The binder covers a polar patch, made mostly of loops, on the P/Homo B domain of aminopeptidase S from Streptomyces griseus subsp. griseus. This surface offers several aspartates, a tyrosine, a serine-rich loop and a loop bearing an arginine and a glutamine.

Target sequence: GEPPTGEGVFSNTTDVAIPDAGAAVTSSVAVTGRTGNAPAALQVGVDIKHTYRGDLVVDLLAPDGTAYRLKNSSSGDSADNVIATYTVNASSEVANGSWKLRVQDIARQDTGYIDSWKLTF

Starting design, a 93-residue helical minibinder: GEFLKRLKEFHKRFEETEDDEELDKEFADFMKKNVGIDLEKLVAMPDKEGAKVKKELMAEMKAQVKEGSEEAEAVSLMKAGWKIYFMRIDARQ

Predicted complex (target, then binder):
């Protein structure tokens, strides 16, 4: 059989800098080899390095551009980094295509980058 | 301690109002007097320079405290208060 890891897992490990209090950035994951729609419990794993995670607004974008909010900003949340797995009901979305993680830093003085992220079908 | 208590009181007051110039000034004065951090000067700096100053100061303070201590909690609250102060000033522009 196939190796026990990586099947149904699609990731991007290229660092993408997040402009401080600036424009949103995206990181893309190409999903191929699936049939039909994404699952109701699509797992979105993120690893975002940052000096103030409360500055960050994080969305998942489906191939048709529909946004699913993963994390709102929170001014009192001074912890570093967003290292988390989110569950998204993406069952209305075609699975194959370019999915994007969109991250925006909305407040001055702290910086970071998208380290990696992944989709697990 | 008394320093941590004061920080917690400021954060409670920040949660109660988003537009209170007197509160913002009180916090800036508190930080300048007790920590030597001049938030009024820092908020007026160009973003690149201010971000570097904040990063260096936070790293220095974090290196001097043990994780999970009351001192570490105070550093976290100062970091949050700094962010909240900047956001409140920026929103008033």
């Amino acid at each position: 059989g196939e190796p026990p890891t990586g099947e149904g897992v699609f990731s991007n490990t290229t660092d993408v800098a997040i402009p401080d209090a600036g424009a949103a950035v995206t990181s893309s994951v190409a999903v191929t080899g699936r049939t039909g729609n994404a699952p109701a419990a699509l797992q979105v794993g993120v690893d975002i390095k940052h000096t103030y995670r409360g500055d960050l607004v994080v969305d998942l974008l489906a191939p048709d551009g529909t946004a699913y909010r993963l994390k709102n900003s929170s001014s009192g949340d001074s912890a570093d980094n967003v290292i988390a797995t989110y569950t998204v009901n993406a069952s209305s979305e075609v699975a194959n295509g370019s999915w994007k993680l969109r991250v925006q830093d909305i407040a001055r003085q702290d910086t970071g980058y998208i380290d990696s992220w992944k989709l697990t079908f | 301690g008394e320093f941590l208590k004061r920080l917690k009181e400021f954060h409670k007051r920040f949660e109660e109002t988003e537009d209170d110039e007197e509160l913002d000034k009180e916090f800036a004065d508190f930080m300048k007097k007790n920590v030597g951090i001049d938030l009024e000067k820092l908020v007026a700096m160009p973003d690149k320079e201010g971000a570097k100053v904040k990063k260096e100061l936070m790293a220095e303070m974090k290196a001097q405290v043990k994780e999970g201590s009351e001192e570490a909690e105070a550093v976290s609250l100062m970091k949050a208060g700094w962010k909240i102060y900047f956001m409140r000033i920026d929103a008033r522009q």

Binder helices 4 and 5 supply most of the contacts, reaching target Y52 and D55, the loop from S75 to D80 and the loop from A107 to D110. All structures and binding effects here come from computation, not measurement. Each step mutates the working design, the best so far, and is compared with it.

## Step 1: D47S, F86L, M87R

Q: Binder D47 in helix 4 forms a salt bridge with target R108. In helix 5, F86 rests against target R108 and Q109, and M87 against target S75 and A107. Do D47S, F86L and M87R together improve or worsen predicted binding?

A: They improve it greatly, and all three enter the working design. S47 only grazes target D20, R108 and Q109, while L86 and R87 keep their predecessors' partners. Binder L42 gains a backbone hydrogen bond to target Q109, and binder K54 stops packing against that glutamine. Removing an acid near target D20 may help, but no mutation can be credited alone.

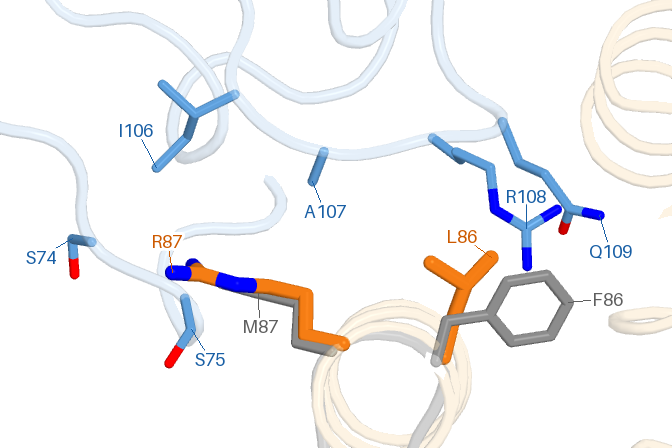
M87R and F86L near target S75, A107, R108 and Q109, with old side chains gray, new ones orange and target residues blue. The close-ups each come from a single predicted structure, whose polar contacts are dashed; the text counts only contacts that most of the models share.

## Step 2: K55N, A59K, S76A

Q: Binder K55 leans on target T51, A59 has no lasting target contact, and S76 brushes target S78. Do K55N, A59K and S76A weaken binding?

A: No, predicted binding looks unaffected, and the working design stands. N55 still meets target T51, and A76 makes a backbone hydrogen bond to target S78. Contacts around target Q109 and D110 shift with no apparent net benefit.

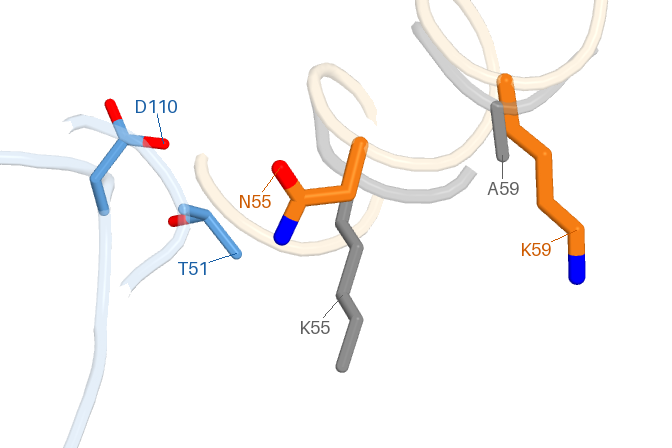
K55N and A59K with target T51 and D110.

## Step 3: A51H

Q: Binder A51 in helix 4 sits against target Q109. Should I prioritize A51H when choosing which binders to make?

A: No, deprioritize it; predicted binding falls. H51 touches target T51, Q109 and D110 and hydrogen bonds to target T111 and the Q109 backbone. Binder S47 gains a hydrogen bond to target R108, while binder K54 loses its packing against target D110. These mostly added contacts do not explain the decline.

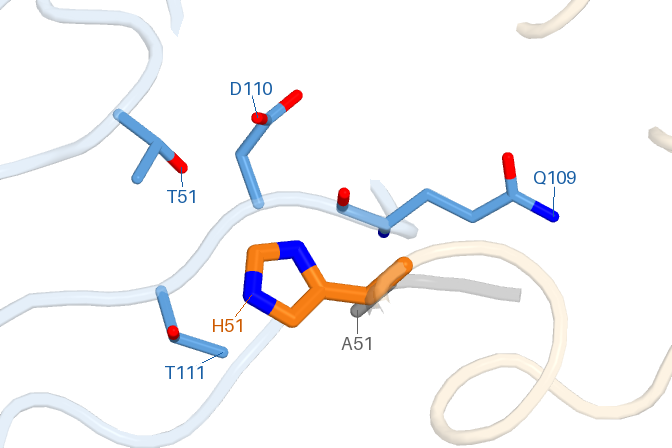
A51H among target T51, Q109, D110 and T111.

## Step 4: K79W, A80L, K83S

Q: In helix 5, binder K79 pairs with target D80, lies against Y52 and S78, and hydrogen bonds to the T51 and S78 backbones. Binder A80 touches target G76. Binder K83 bridges target D55 and D110, touches Y52 and A107, and hydrogen bonds to the R108 backbone. Is a variant with K79W, A80L and K83S worth synthesizing for tighter binding?

A: No, it is predicted to bind far worse. The binder can no longer be placed reliably, so its new contacts are unknown. Losing two lysines that complement target aspartates is a likely cause, though added bulk may contribute.

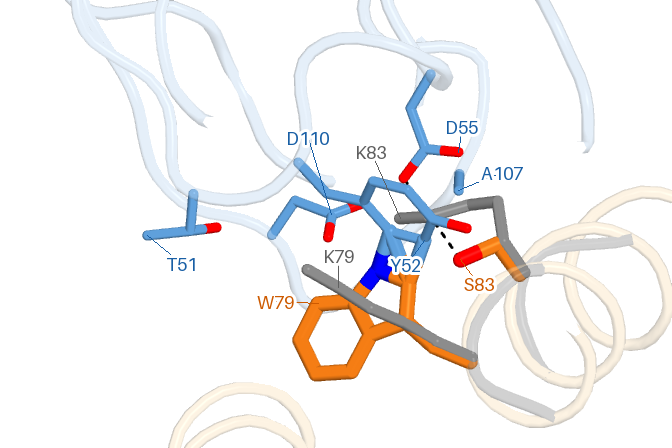
K83S and K79W near target Y52, D55 and D110, with the old binder laid onto the new pose.

## Step 5: K55H, K79T, K83N

Q: Binder K55 touches target T51, while K79 and K83 hold the salt bridges around target Y52. Can you tell me whether K55H, K79T and K83N improve or worsen binding?

A: They worsen predicted binding sharply, leaving the bound arrangement uncertain. Threonine and asparagine can hydrogen bond, but probably lack the reach and charge this site needs.

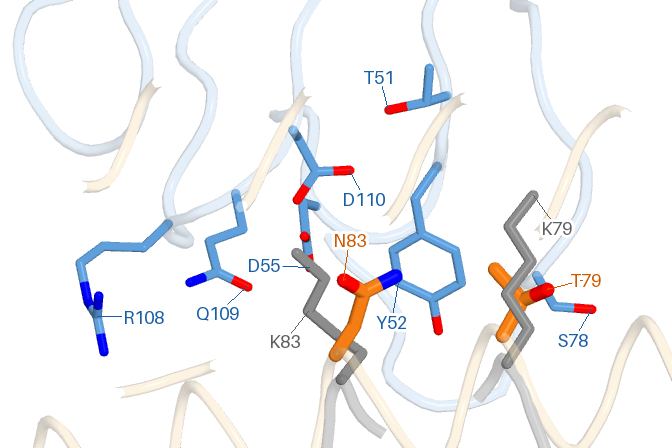
K83N and K79T with target Y52, D55, S78 and D110.

## Step 6: K79T

Q: Binder K79 engages target T51, Y52, S78 and D80. Does K79T alone weaken binding?

A: Yes, the predicted loss is large. T79 only skims target Y52 and S78, losing the salt bridge and backbone hydrogen bonds. A new hydrogen bond from binder R87 to target S73 does not compensate. Lysine likely suits this site because its long carbon chain lies along the tyrosine while its charged tip reaches the aspartate and backbone oxygens.

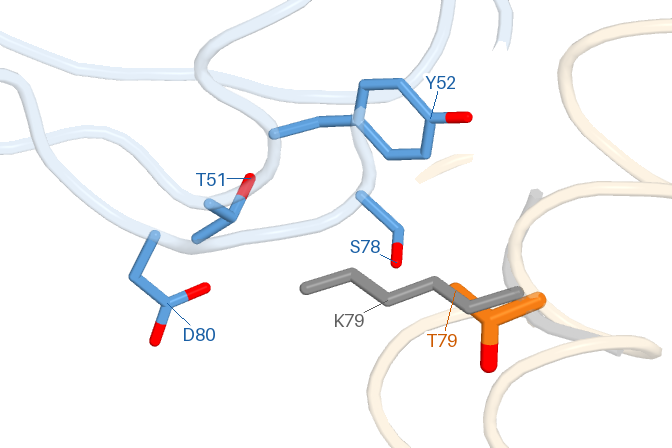
K79T beside target T51, Y52, S78 and D80.

## Step 7: S47F

Q: Binder S47 makes faint contact with target D20, R108 and Q109. Should S47F be a priority?

A: No, computed binding falls. F47 settles against target A21 and R108, but a large nonpolar ring may be a poor match for these charged surroundings.

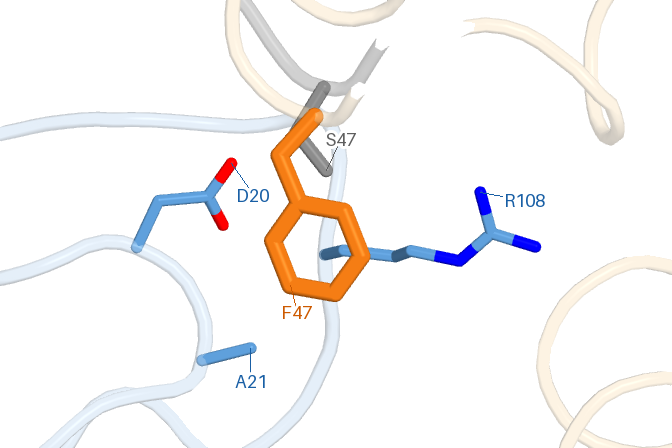
S47F near target D20, A21 and R108.

## Step 8: K54N, L86W, R87Q

Q: Binder K54 in helix 4 forms a salt bridge with target D110. Binder L86 touches target R108 and Q109, and binder R87 touches target S75 and A107. Is combining K54N, L86W and R87Q worthwhile if I want tighter binding?

A: No, expect much weaker binding, with no dependable model of the complex. Removing two positive charges and enlarging position 86 could each hurt, and this step cannot separate them.

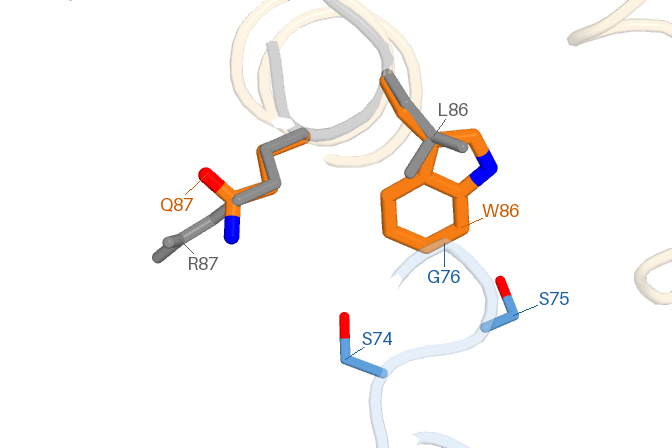
L86W and R87Q with target S74, S75 and G76, the old binder overlaid on the new pose.

## Step 9: W82Y

Q: Binder W82 in helix 5 hydrogen bonds to target Q109. Does W82Y improve or worsen binding?

A: It improves predicted binding and joins the working design. Y82 keeps a hydrogen bond to target Q109 and also nestles against it. The smaller ring with its hydroxyl seems better shaped to do both at once.

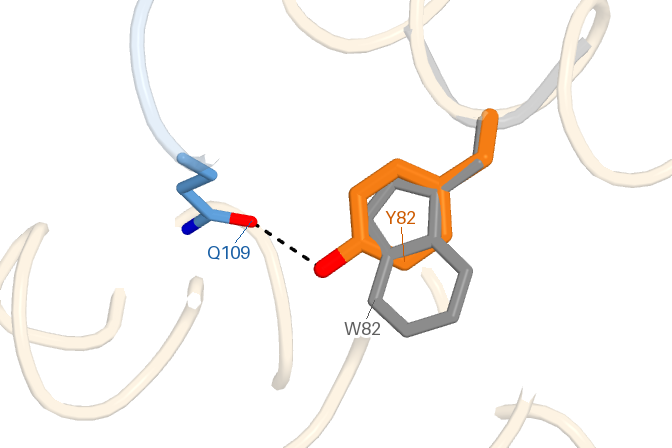
W82Y beside target Q109.

## Step 10: K55N

Q: Binder K55 in helix 4 now only brushes target T51. Does K55N weaken binding?

A: No, modelled binding looks unaffected, and the mutation is not kept. N55 grazes target Q109 and D110, and binder K54 loses its packing against target D110. Position 55 appears too peripheral for this swap to matter.

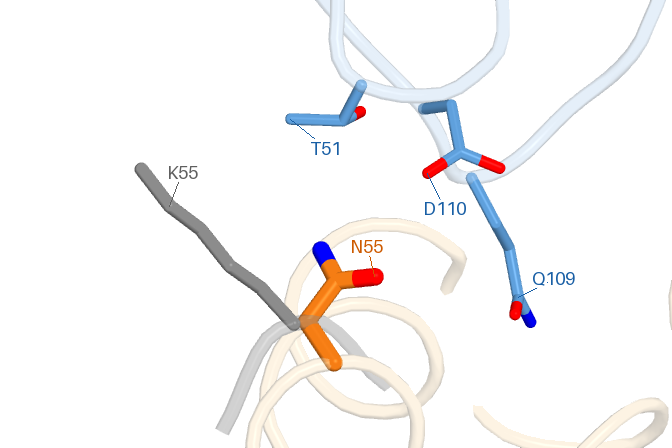
K55N near target T51, Q109 and D110.

## Step 11: S47D, S76A, R87M

Q: Binder S47 now hydrogen bonds to target R108, as S76 does to target S78, while R87 lies against target S75 and A107. Should I prioritize a design with S47D, S76A and R87M?

A: No, predicted binding drops. D47 regains the salt bridge to target R108 but sits close to the like-charged target D20. A76 bonds through its backbone to target S78, M87 keeps the arginine's partners, and binder Y82 stops packing against target Q109. Repulsion between the aspartates is plausible, though not isolated here.

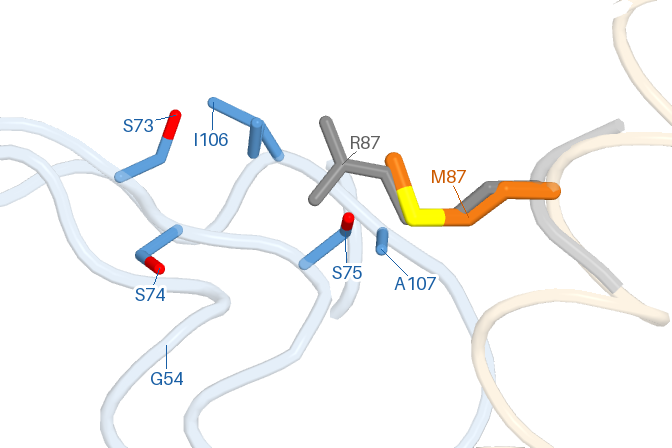
R87M near target S74, S75, I106 and A107.

## Step 12: R6K, E60R, K66P

Q: Binder R6 in helix 1, E60 in helix 4 and K66 in a loop make no persistent target contact. Is a variant with R6K, E60R and K66P worth synthesizing?

A: No, it is expected to bind worse. The new residues also stay off the target. Binder K54 loses its packing against target D110, but that happens in neutral steps too, so the contacts leave this result unexplained.

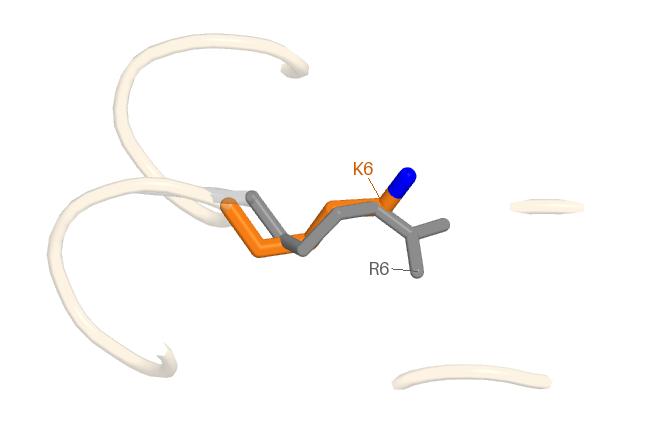
R6K, with no target residue close enough to draw.

## Step 13: A51H

Q: Binder A51 still rests on target Q109, now with Y82 in the working design. Does A51H improve or worsen binding here?

A: Neither; the prediction looks neutral, and alanine stays. H51 makes the same contacts as in step 3, and binder K54 again loses its packing against target D110. Histidine helps in neither background, perhaps because its hydrogen bonds merely replace bonds to water.

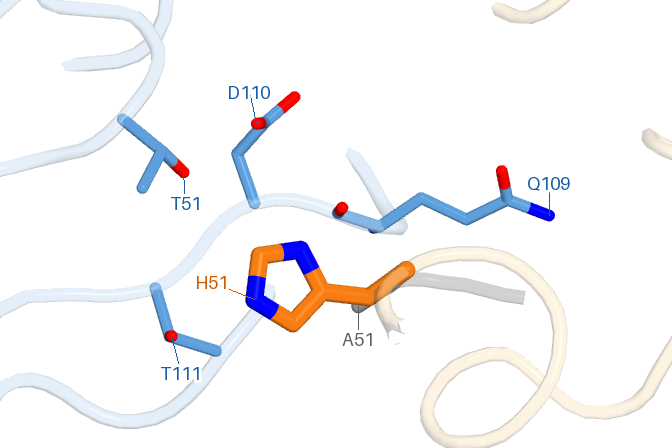
A51H with target T51, Q109, D110 and T111.

## Step 14: L42Q, S76M, K83Y

Q: Binder L42 in helix 3 makes a backbone hydrogen bond to target Q109, S76 bonds to target S78, and K83 bridges target D55 and D110. Do L42Q, S76M and K83Y weaken binding?

A: Yes, predicted binding falls steeply, and no trustworthy complex emerges. K83Y is a natural suspect, since tyrosine cannot replace the salt bridges, but its companions may share the blame.

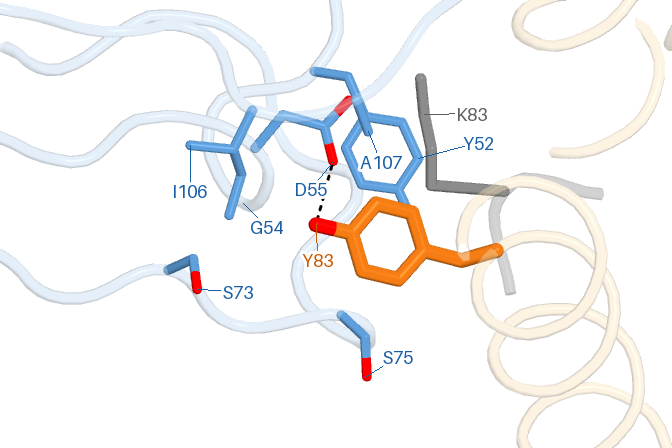
K83Y near target Y52, D55, S75 and A107.

## Step 15: S47D, K55N, Y82W

Q: Binder S47 hydrogen bonds to target R108, K55 skims target T51, and Y82 both touches and bonds to target Q109. Do S47D, K55N and Y82W together deserve priority?

A: No, modelled binding falls. D47 again pairs with target R108 while approaching target D20, N55 remains marginal, and W82 scarcely reaches target Q109. Binder K54 gains a hydrogen bond to that glutamine's backbone. Undoing step 9 probably costs something, and aspartate repulsion may add to it.

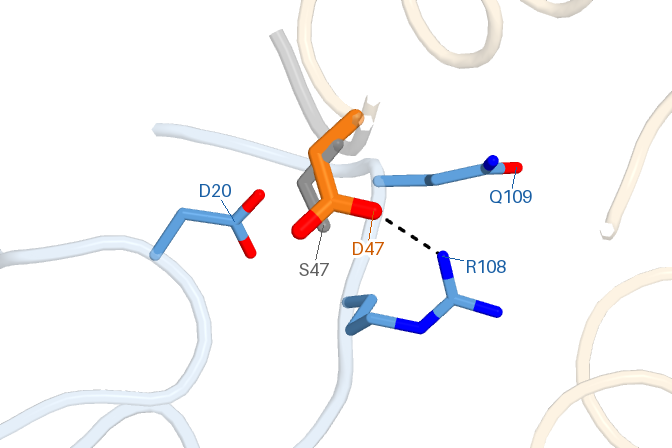
S47D beside target D20, R108 and Q109.

## Step 16: A51S, K54F, K79E

Q: Binder A51 touches target Q109, K54 pairs with target D110, and K79 with target D80. Is a variant with A51S, K54F and K79E worth making for tighter binding?

A: No, computed binding is far worse, and the binder's position is unreliable. Both lysines are gone, and glutamate would likely repel target D80. That fits step 6, although the individual effects are unresolved.

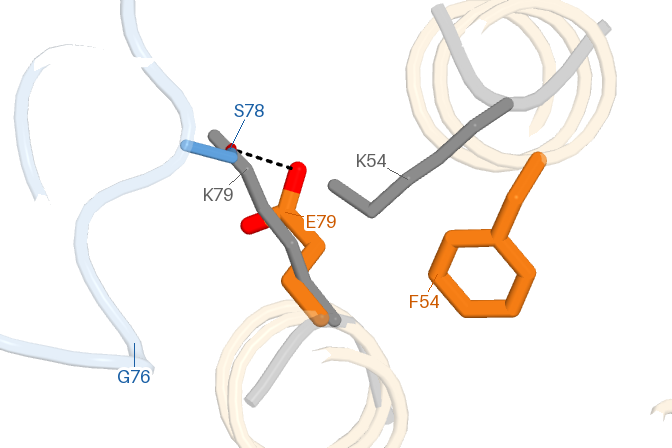
K79E and K54F with target G76 and S78, the old binder superimposed on the new pose.

## Step 17: K48E, K55N, A59K

Q: In helix 4, binder K48 and A59 have no regular target partner, and K55 grazes target T51. Do K48E, K55N and A59K improve or worsen binding?

A: They improve predicted binding, and all three are carried forward. E48 and K59 make no lasting contact, N55 brushes target T51 and D110, and binder K54 loses its packing against target D110. The contacts do not explain the gain. Only K48E is absent from earlier neutral steps, but it is not tested alone.

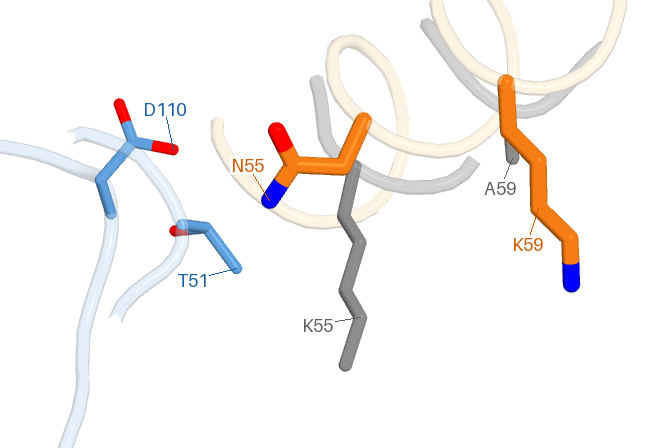
K55N and A59K shown with target T51 and D110.

## Step 18: K83L

Q: Binder K83 lies against target Y52, bridges D55 and D110, and hydrogen bonds to the R108 and Q109 backbones. Does K83L weaken binding?

A: Yes, the predicted loss is severe, and the binder has no reliable placement. This isolates the lysine's importance. Leucine offers nonpolar contact, but presumably cannot satisfy a site lined with aspartates and backbone oxygens.

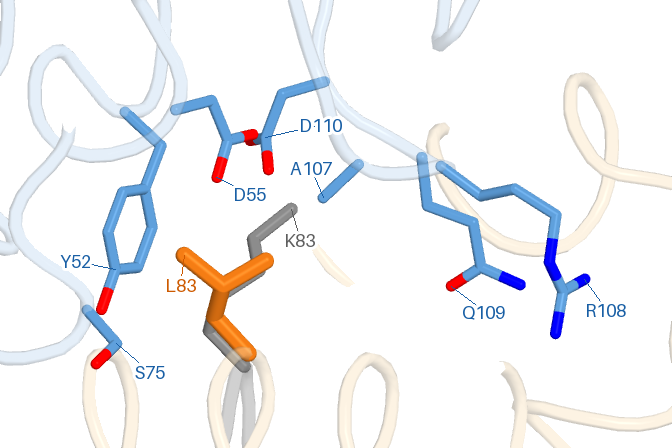
K83L among target Y52, D55, R108, Q109 and D110.

## Step 19: L86R

Q: Binder L86 in helix 5 rests against target R108 and Q109. Should I prioritize L86R?

A: No, predicted binding falls greatly, and the complex is too uncertain to show new contacts. Arginine probably spoils a nonpolar contact and puts positive charge beside target R108.

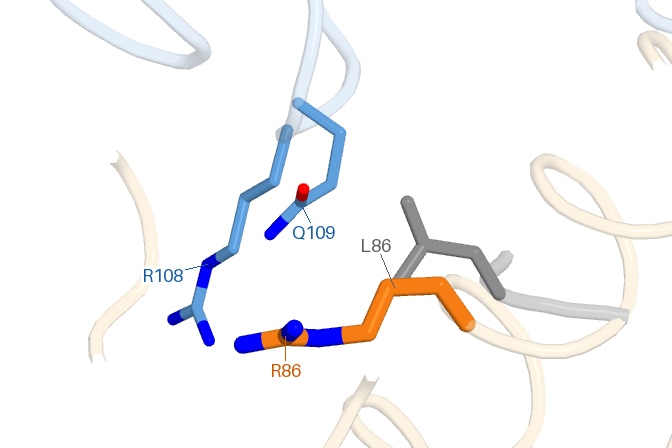
L86R with target R108 and Q109.

## What this target wants

The best design overall comes from step 17 and carries D47S, K48E, K55N, A59K, W82Y, F86L and M87R. It is predicted to bind far better than the start, with a confidently modelled interface.

Final sequence: GEFLKRLKEFHKRFEETEDDEELDKEFADFMKKNVGIDLEKLVAMPSEEGAKVKNELMKEMKAQVKEGSEEAEAVSLMKAGYKIYLRRIDARQ

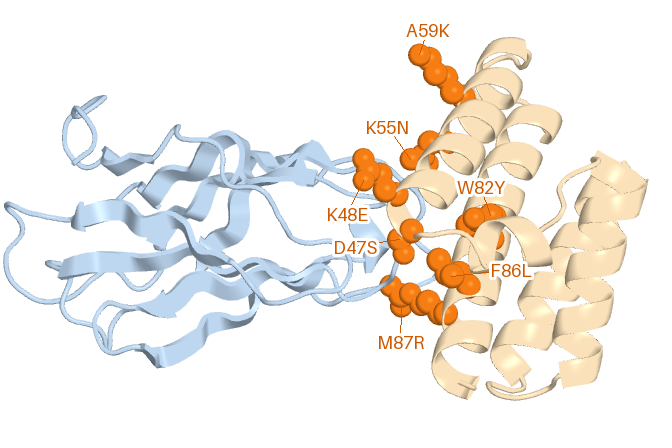
The final complex, with the target pale blue, the binder pale orange and side chains that differ from the start as orange spheres.

Above all, the predictions favor lysines at binder positions 79 and 83. Both lie against target Y52, with K79 reaching target D80 and K83 reaching target D55 and D110. Every variant lacking either fares far worse. Binder K54 adds a salt bridge to target D110, though its value is never isolated.

Along target R108 and Q109, the predictions favor tyrosine at binder position 82 and, less certainly, leucine at 86 and a small neutral serine at 47. Alanine suffices at 51. Binder R87, against target S75 and A107, and the helix 4 trio of E48, N55 and K59 are supported only in combination.

The predictions argue against shortening, neutralizing or reversing the charge of the two central lysines, against arginine at 86, and against phenylalanine or probably aspartate at 47. They favor charges placed to suit their immediate neighbors on the target, and do not reliably reward extra contacts.